# Shaping a nanobody interface against a DUF3848 protein

The target is a DUF3848 domain-containing protein from Bacillota, possibly a single domain of it: MRRELIESYYEEYQRELERFLESDPEMFSLEAEIHHYIEILEPVLRDAGQEMWQALDRIILAKNAMEGIVAKEMYIRGFLDYERLVCEKDNHI

The starting binder is a nanobody (VHH): QLQLVESGGGLVQAGGSMRLSCAASRNISFYYVGWHRQAPGKQRELVAKILFTLTEYADSVKGRFTISRDNTKNTVYLQMNSLKVEDTAVYYCAARRILTNFIYWGQGTQVTVSS

A model of the two together, with the target as the first chain:
Amino acid sequence: MRRELIESYYEEYQRELERFLESDPEMFSLEAEIHHYIEILEPVLRDAGQEMWQALDRIILAKNAMEGIVAKEMYIRGFLDYERLVCEKDNHI
Amino acid sequence: QLQLVESGGGLVQAGGSMRLSCAASRNISFYYVGWHRQAPGKQRELVAKILFTLTEYADSVKGRFTISRDNTKNTVYLQMNSLKVEDTAVYYCAARRILTNFIYWGQGTQVTVSS
Repeated sequence: MRRELIESYYEEYQRELERFLESDPEMFSLEAEIHHYIEILEPVLRDAGQEMWQALDRIILAKNAMEGIVAKEMYIRGFLDYERLVCEKDNHI
Repeated sequence: QLQLVESGGGLVQAGGSMRLSCAASRNISFYYVGWHRQAPGKQRELVAKILFTLTEYADSVKGRFTISRDNTKNTVYLQMNSLKVEDTAVYYCAARRILTNFIYWGQGTQVTVSS
């Protein structure tokens, strides 16, 4: 299976990932925890000026981007691992 | 899934005021929400954004524009005062959930400032 085709499938399912984030109880709890700590920081961030909370936003954006890279790589590896398993024709299947 | 609908655009004379609204189809408490604009022949640029009570403005609009939100109405506003001809653009609402980098865009509303 070609890498480009697998990547196109991944891009088609991005909206399903957002639906999962909205419905998963553990993901919801972690997002609420992030929200809680941002609220604790809010008065200090407001007083420090917009460059300071821009820095916080840049950290969040970078972390989200790293997670997207890992998720895409793991998605692609799933197809490659399945192809290897099928093509090797092992009696232990 | 999240839909954004801008309203409030139109024609206004320089020095005038206008308020844009961005209505969201669901709760936006966990979202960065912002306004971007694109003038003819130019790249789209950030105008203002808000997360909770934290605001950011482009240098060109500081002191003239104010972004605010009403979470009970799932709506974000852009109050534009002391409008200039160079503020003429299509204004787009944009939203991003904190845990993702996906950006939802509205369809845009035209703002035209005449001298």

The site is helical. It includes acidic target residues such as E22, E31, E39, E42 and D57, alongside hydrophobic ones such as I34, I38, W53 and L61. All three binder loops, CDR1, CDR2 and CDR3, reach it.

Numbering runs sequentially along each chain rather than by an antibody scheme. Each variant edits the binder of the best design so far and is compared with it. All structures and outcomes here come from computation, not experiment.

## The loops from target E22 to N64

The first variant combines E56R, Y57K and N101D, and the modelled interface deteriorates. Binder R56 still lies against target Q50, W53 and Q54 but loses the hydrogen bond to Q54, while binder K57 loses the backbone hydrogen bond to target Q50. Binder D101 merely rests on target N64, and the unedited binder T53 loses its backbone bond to target E42. The losses are too widespread to blame on one edit.

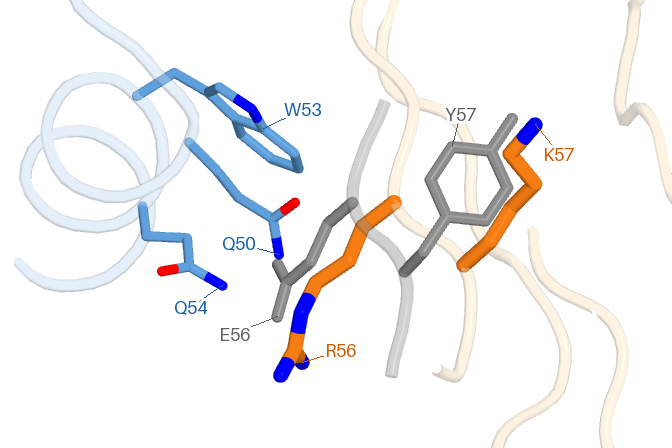
E56R and Y57K beside target Q50, W53 and Q54, with old side chains gray, new ones orange and target residues blue. These views use one predicted model apiece and draw its polar contacts as dashes; the text counts only contacts that most of the models share.

With Y32W, R97L and F102L, the modelled interface also deteriorates. The variant cannot be placed reliably on the target, so its contacts are unknown. Leucine cannot form the salt bridges that binder R97 makes to target E22 and E31, a plausible cost, though the other edits may contribute.

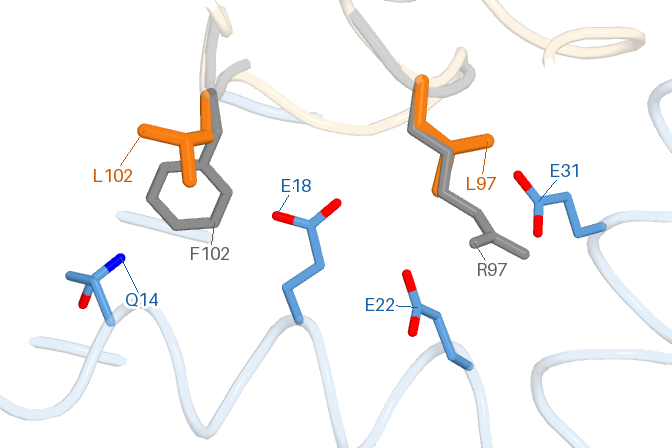
R97L and F102L overlaid on the earlier design's pose, near target E18, E22 and E31.

F30R alone improves the modelled interface and is carried forward. The old ring lies against target E31 and H35, whereas the arginine meets target F28 and A32. Binder I98 also gains contact with target E31 and I34. A positive side chain may suit this acidic neighborhood, although it forms no salt bridge at this stage.

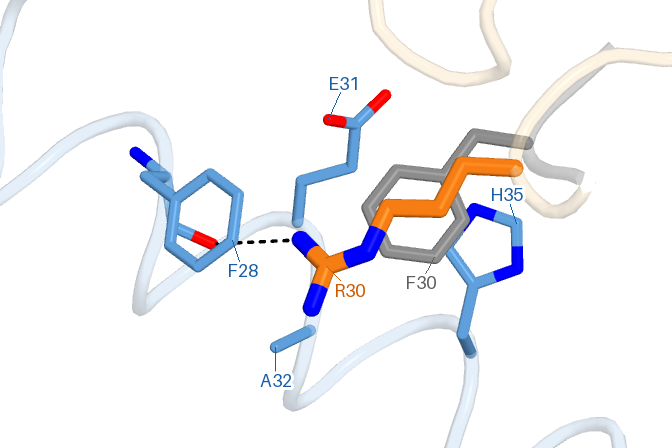
F30R with target F28, E31, A32 and H35.

Pairing R97Y with I98F makes the modelled interface deteriorate. The tyrosine hydrogen-bonds to target E31, but the salt bridges to E22 and E31 disappear. The phenylalanine keeps target I34 and I38 while losing E31, H35, I60 and the backbone bond to N64. Lost charge pairing, a poorer fit or both could be responsible.

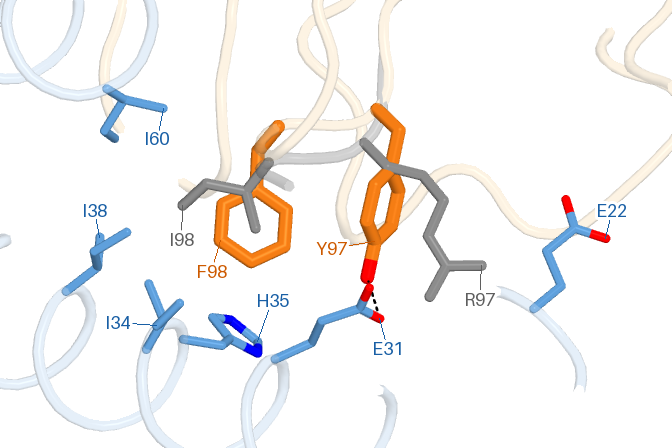
R97Y and I98F among target E22, E31, I34, H35, I38 and I60.

The modelled interface deteriorates under R30V, F52T and N101T too. Binder V30 touches target H35 in place of F28 and A32. Binder T52 trades the ring's contacts with target H35, I38 and E39 for a hydrogen bond to E42, and binder T101 lacks the hydrogen bonds to target L61 and N64. This variant alone cannot separate their effects.

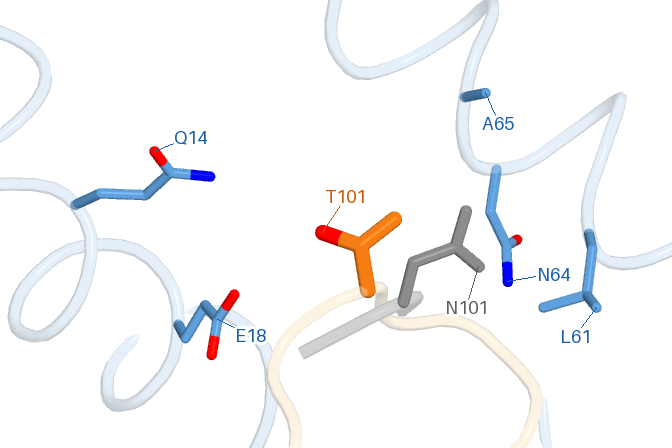
N101T near target L61, N64 and A65.

Y57W leaves the modelled interface essentially unchanged and is not kept. Tryptophan preserves the backbone hydrogen bond to target Q50, and its larger ring finds no new partner.

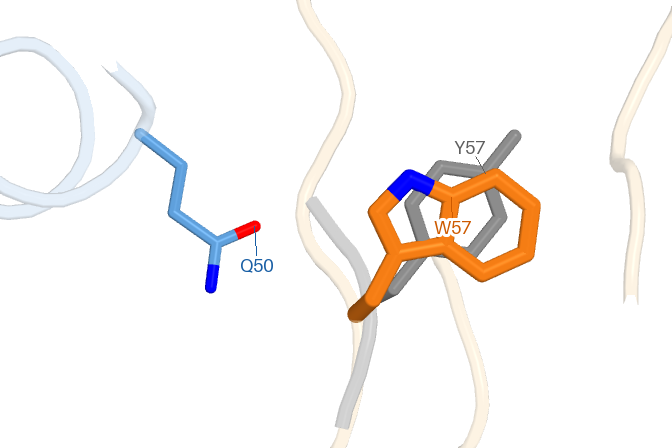
Y57W beside target Q50.

Y31L likewise makes little difference to the modelled interface and is set aside. The tyrosine only grazes target E22 and the leucine has no lasting contact, so there seems to be little to lose here.

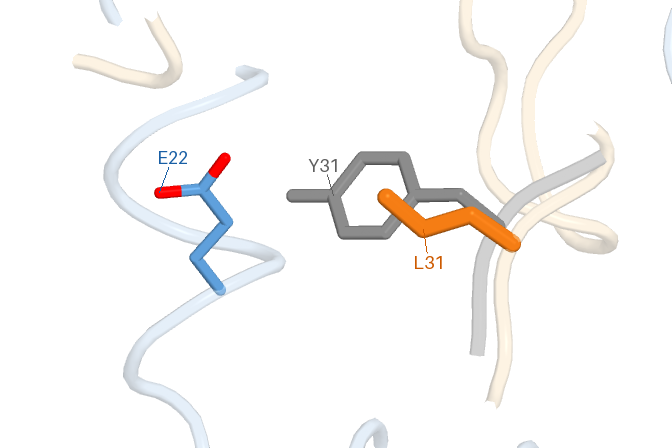
Y31L beside target E22.

## CDR2 and the surface around target E42

With F52T by itself, the modelled interface holds level, and the edit is not adopted. Threonine gives up the ring's packing against target H35, I38 and E39 and only brushes E39 and E42. The ring therefore appears dispensable, which suggests that the earlier setback involving F52T owes more to its companion edits or to the combination.

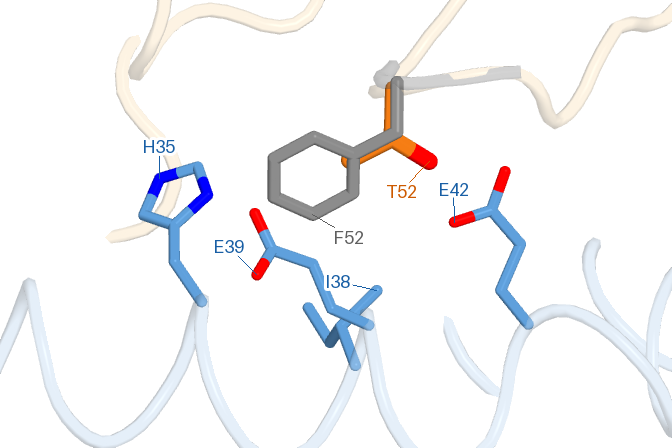
F52T with target H35, I38, E39 and E42.

Next come T53V, L54F and Y57F, and the modelled interface deteriorates. Valine lacks threonine's hydroxyl, and binder position 53 loses its hydrogen bonds to target E42 and R46, including the backbone bond to E42. Binder F54 loses contact with target R46, and binder F57 no longer bonds to target Q50. The added hydrophobic surface apparently fails to repay these polar losses.

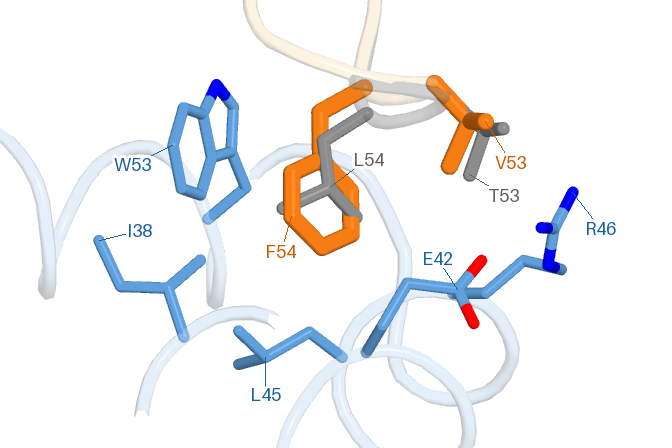
T53V and L54F against target E42, L45, R46 and W53.

After K49R, T53H and L54T, the modelled interface is about the same, so the best design so far stands. Binder R49 preserves the salt bridge to target D57. Binder H53 keeps only the backbone bond to target E42, but binder T54 adds hydrogen bonds to that glutamate while staying against target R46 and W53. Gains and losses may cancel.

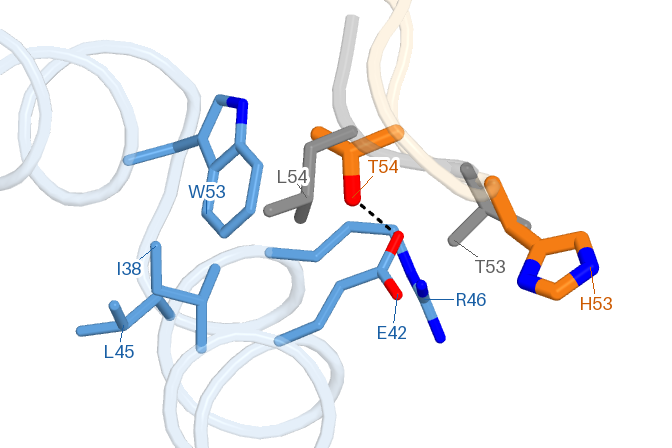
T53H and L54T against target E42, L45, R46 and W53.

Under Y31R, L54N and N101M, the modelled interface deteriorates. Binder R31 gains a salt bridge to target E22. However, binder N54, now hydrogen-bonded to target Q50, leaves target E42, L45 and R46, and binder M101 loses the hydrogen bonds to target L61 and N64. Target W53 also loses contact with binder Y32 and L51. A new charge pair does not guarantee a net gain.

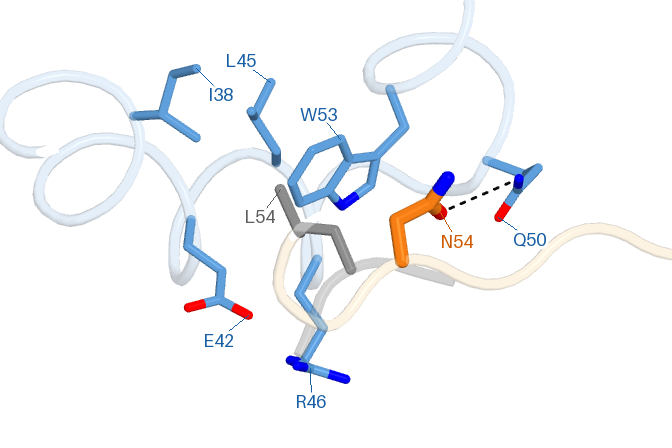
L54N among target E42, L45, R46, Q50 and W53.

## CDR3 and target D57

R96L with F102R causes the modelled interface to deteriorate sharply. Leucine removes the salt bridge to target D57 and scarcely reaches L61. Binder position 102, formerly against target E18, now holds a positive charge near target R15. The variant thus seems to lose an attraction and add a repulsion.

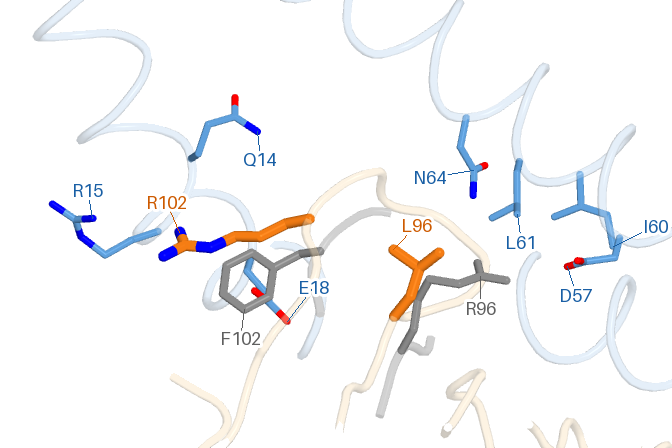
R96L and F102R with target R15, E18, D57 and L61.

On its own, R96I makes the modelled interface deteriorate, though less severely. Isoleucine keeps neither the salt bridge to target D57 nor the contact with L61. This single edit shows that binder R96 matters in the model, probably because its long chain provides packing while delivering a charge to the aspartate.

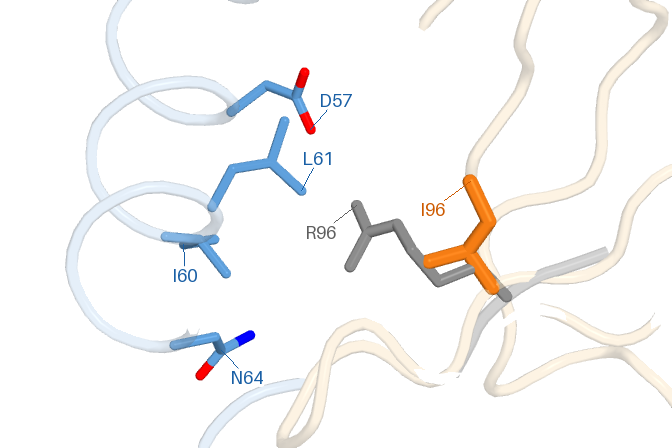
R96I near target D57, I60, L61 and N64.

## The patch at target E39 and the edges of the site

Together, Y32M, F52R and L99A improve the modelled interface, and all three are carried forward. Binder M32 still lies against target W53 and D57, without the tyrosine's hydrogen bond, and binder A99 still meets target E31. Binder R52 exchanges contact with target H35 and I38 for salt bridges to E39 and E42. Since threonine at this position makes little difference, charge pairing is an attractive explanation, but no variant isolates it.

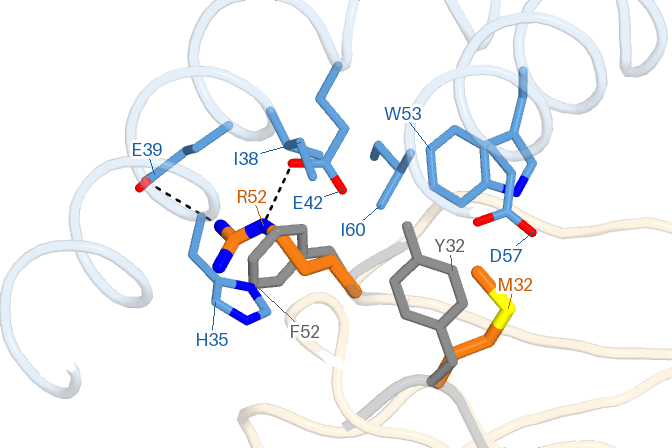
F52R and Y32M with target H35, I38, E39, E42, W53 and D57.

The modelled interface stays roughly level with T53D and F102Y, and neither is kept. Binder D53 retains the backbone bond to target E42, but loses the other hydrogen bonds and puts a negative charge beside that glutamate. Binder Y102 reaches target R15 and E18, where the phenylalanine now has no stable contact, and may offset that cost.

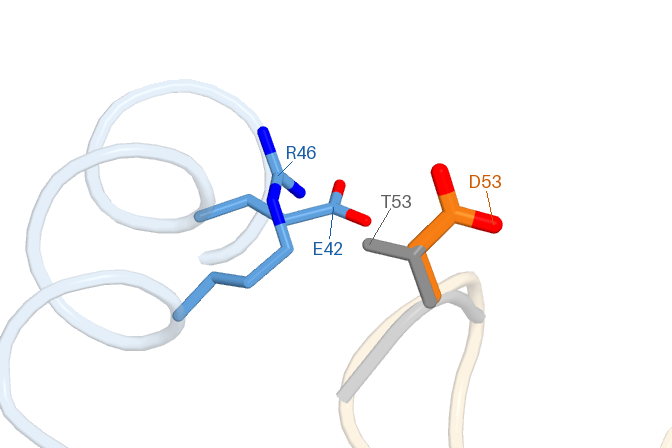
T53D beside target E42 and R46.

Y57W, tried in this newer background, again leaves the modelled interface much as it is and is not retained. The backbone bond to target Q50 persists with either ring.

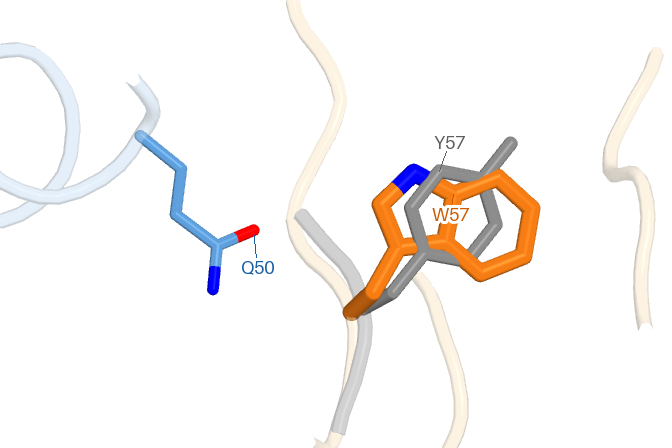
Y57W next to target Q50.

S29Y and F102Y bring no appreciable change to the modelled interface and are dropped. Binder S29 only skims target H35, and its replacement finds no steady partner. Binder Y102 settles against target Q14, R15 and E18, but binder R97 loses its salt bridge to target E22, as in the other variant containing F102Y. This may be an even trade.

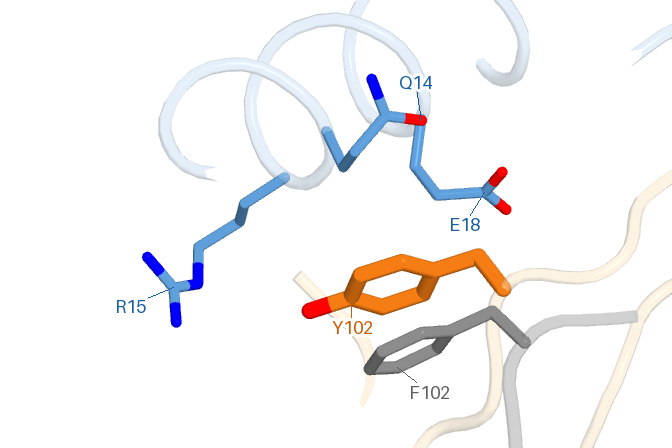
F102Y with target Q14, R15 and E18.

With E56N and N101G, the modelled interface improves, and both edits are kept. Binder N56 preserves the hydrogen bond to target Q54 and adds contact with Q50 and W53. Removing a negative charge near target D57 may also help. Binder G101 gives up the hydrogen bonds to target L61 and N64, so these are not essential here, and their loss alone need not explain the earlier setbacks. Elsewhere, new hydrogen bonds join binder K49 to target Q54 and binder Y104 to target E18. Neither edit can be credited separately.

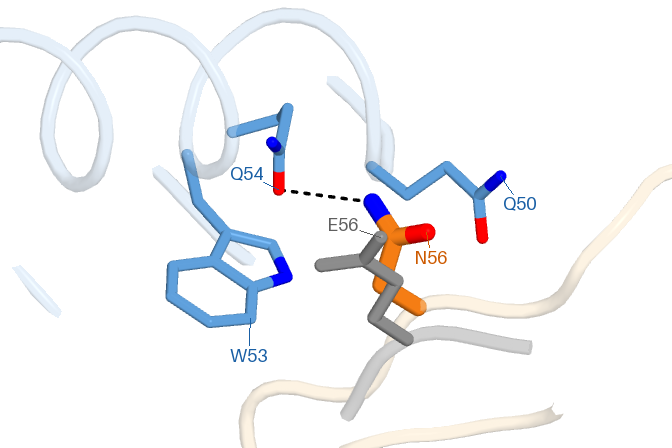
E56N beside target Q50, W53 and Q54.

## The whole interface

The best design overall carries F30R, Y32M, F52R, E56N, L99A and N101G. Its modelled interface improves greatly on the starting one and is predicted with confidence.

Its sequence is: QLQLVESGGGLVQAGGSMRLSCAASRNISRYMVGWHRQAPGKQRELVAKILRTLTNYADSVKGRFTISRDNTKNTVYLQMNSLKVEDTAVYYCAARRIATGFIYWGQGTQVTVSS

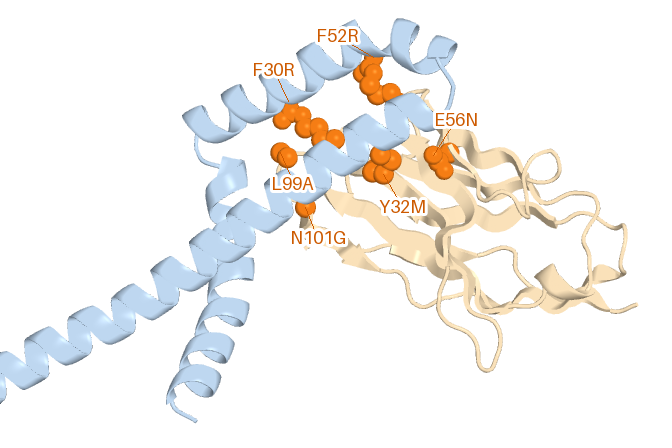
The final complex, with the target pale blue, the binder pale orange and side chains that differ from the start as orange spheres.

The predictions favor positive side chains that face the target's acidic residues. The most direct evidence is for binder R96, paired with target D57, and binder R30, which bridges to target E31 in the final model. Support from combined edits extends this to binder R52, at target E39 and E42, and binder R97, at target E22 and E31. Either lysine or arginine at binder position 49 reaches target D57.

In CDR2, the models favor keeping the backbone hydrogen bonds from binder position 53 to target E42 and from binder position 57, as tyrosine or tryptophan, to target Q50. Binder position 54 appears to suit a side chain that spans target E42, R46 and W53, as leucine and threonine do, and neutral asparagine fits at binder position 56. Small residues are tolerated at binder positions 99 and 101.

The predictions argue against replacing binder R96 or R97 with hydrophobic or aromatic residues, against stripping CDR2 of its backbone bonds and, more tentatively, against placing a positive charge beside target R15. Larger rings at binder positions 57 and 102 bring no clear predicted gain in the variants tried.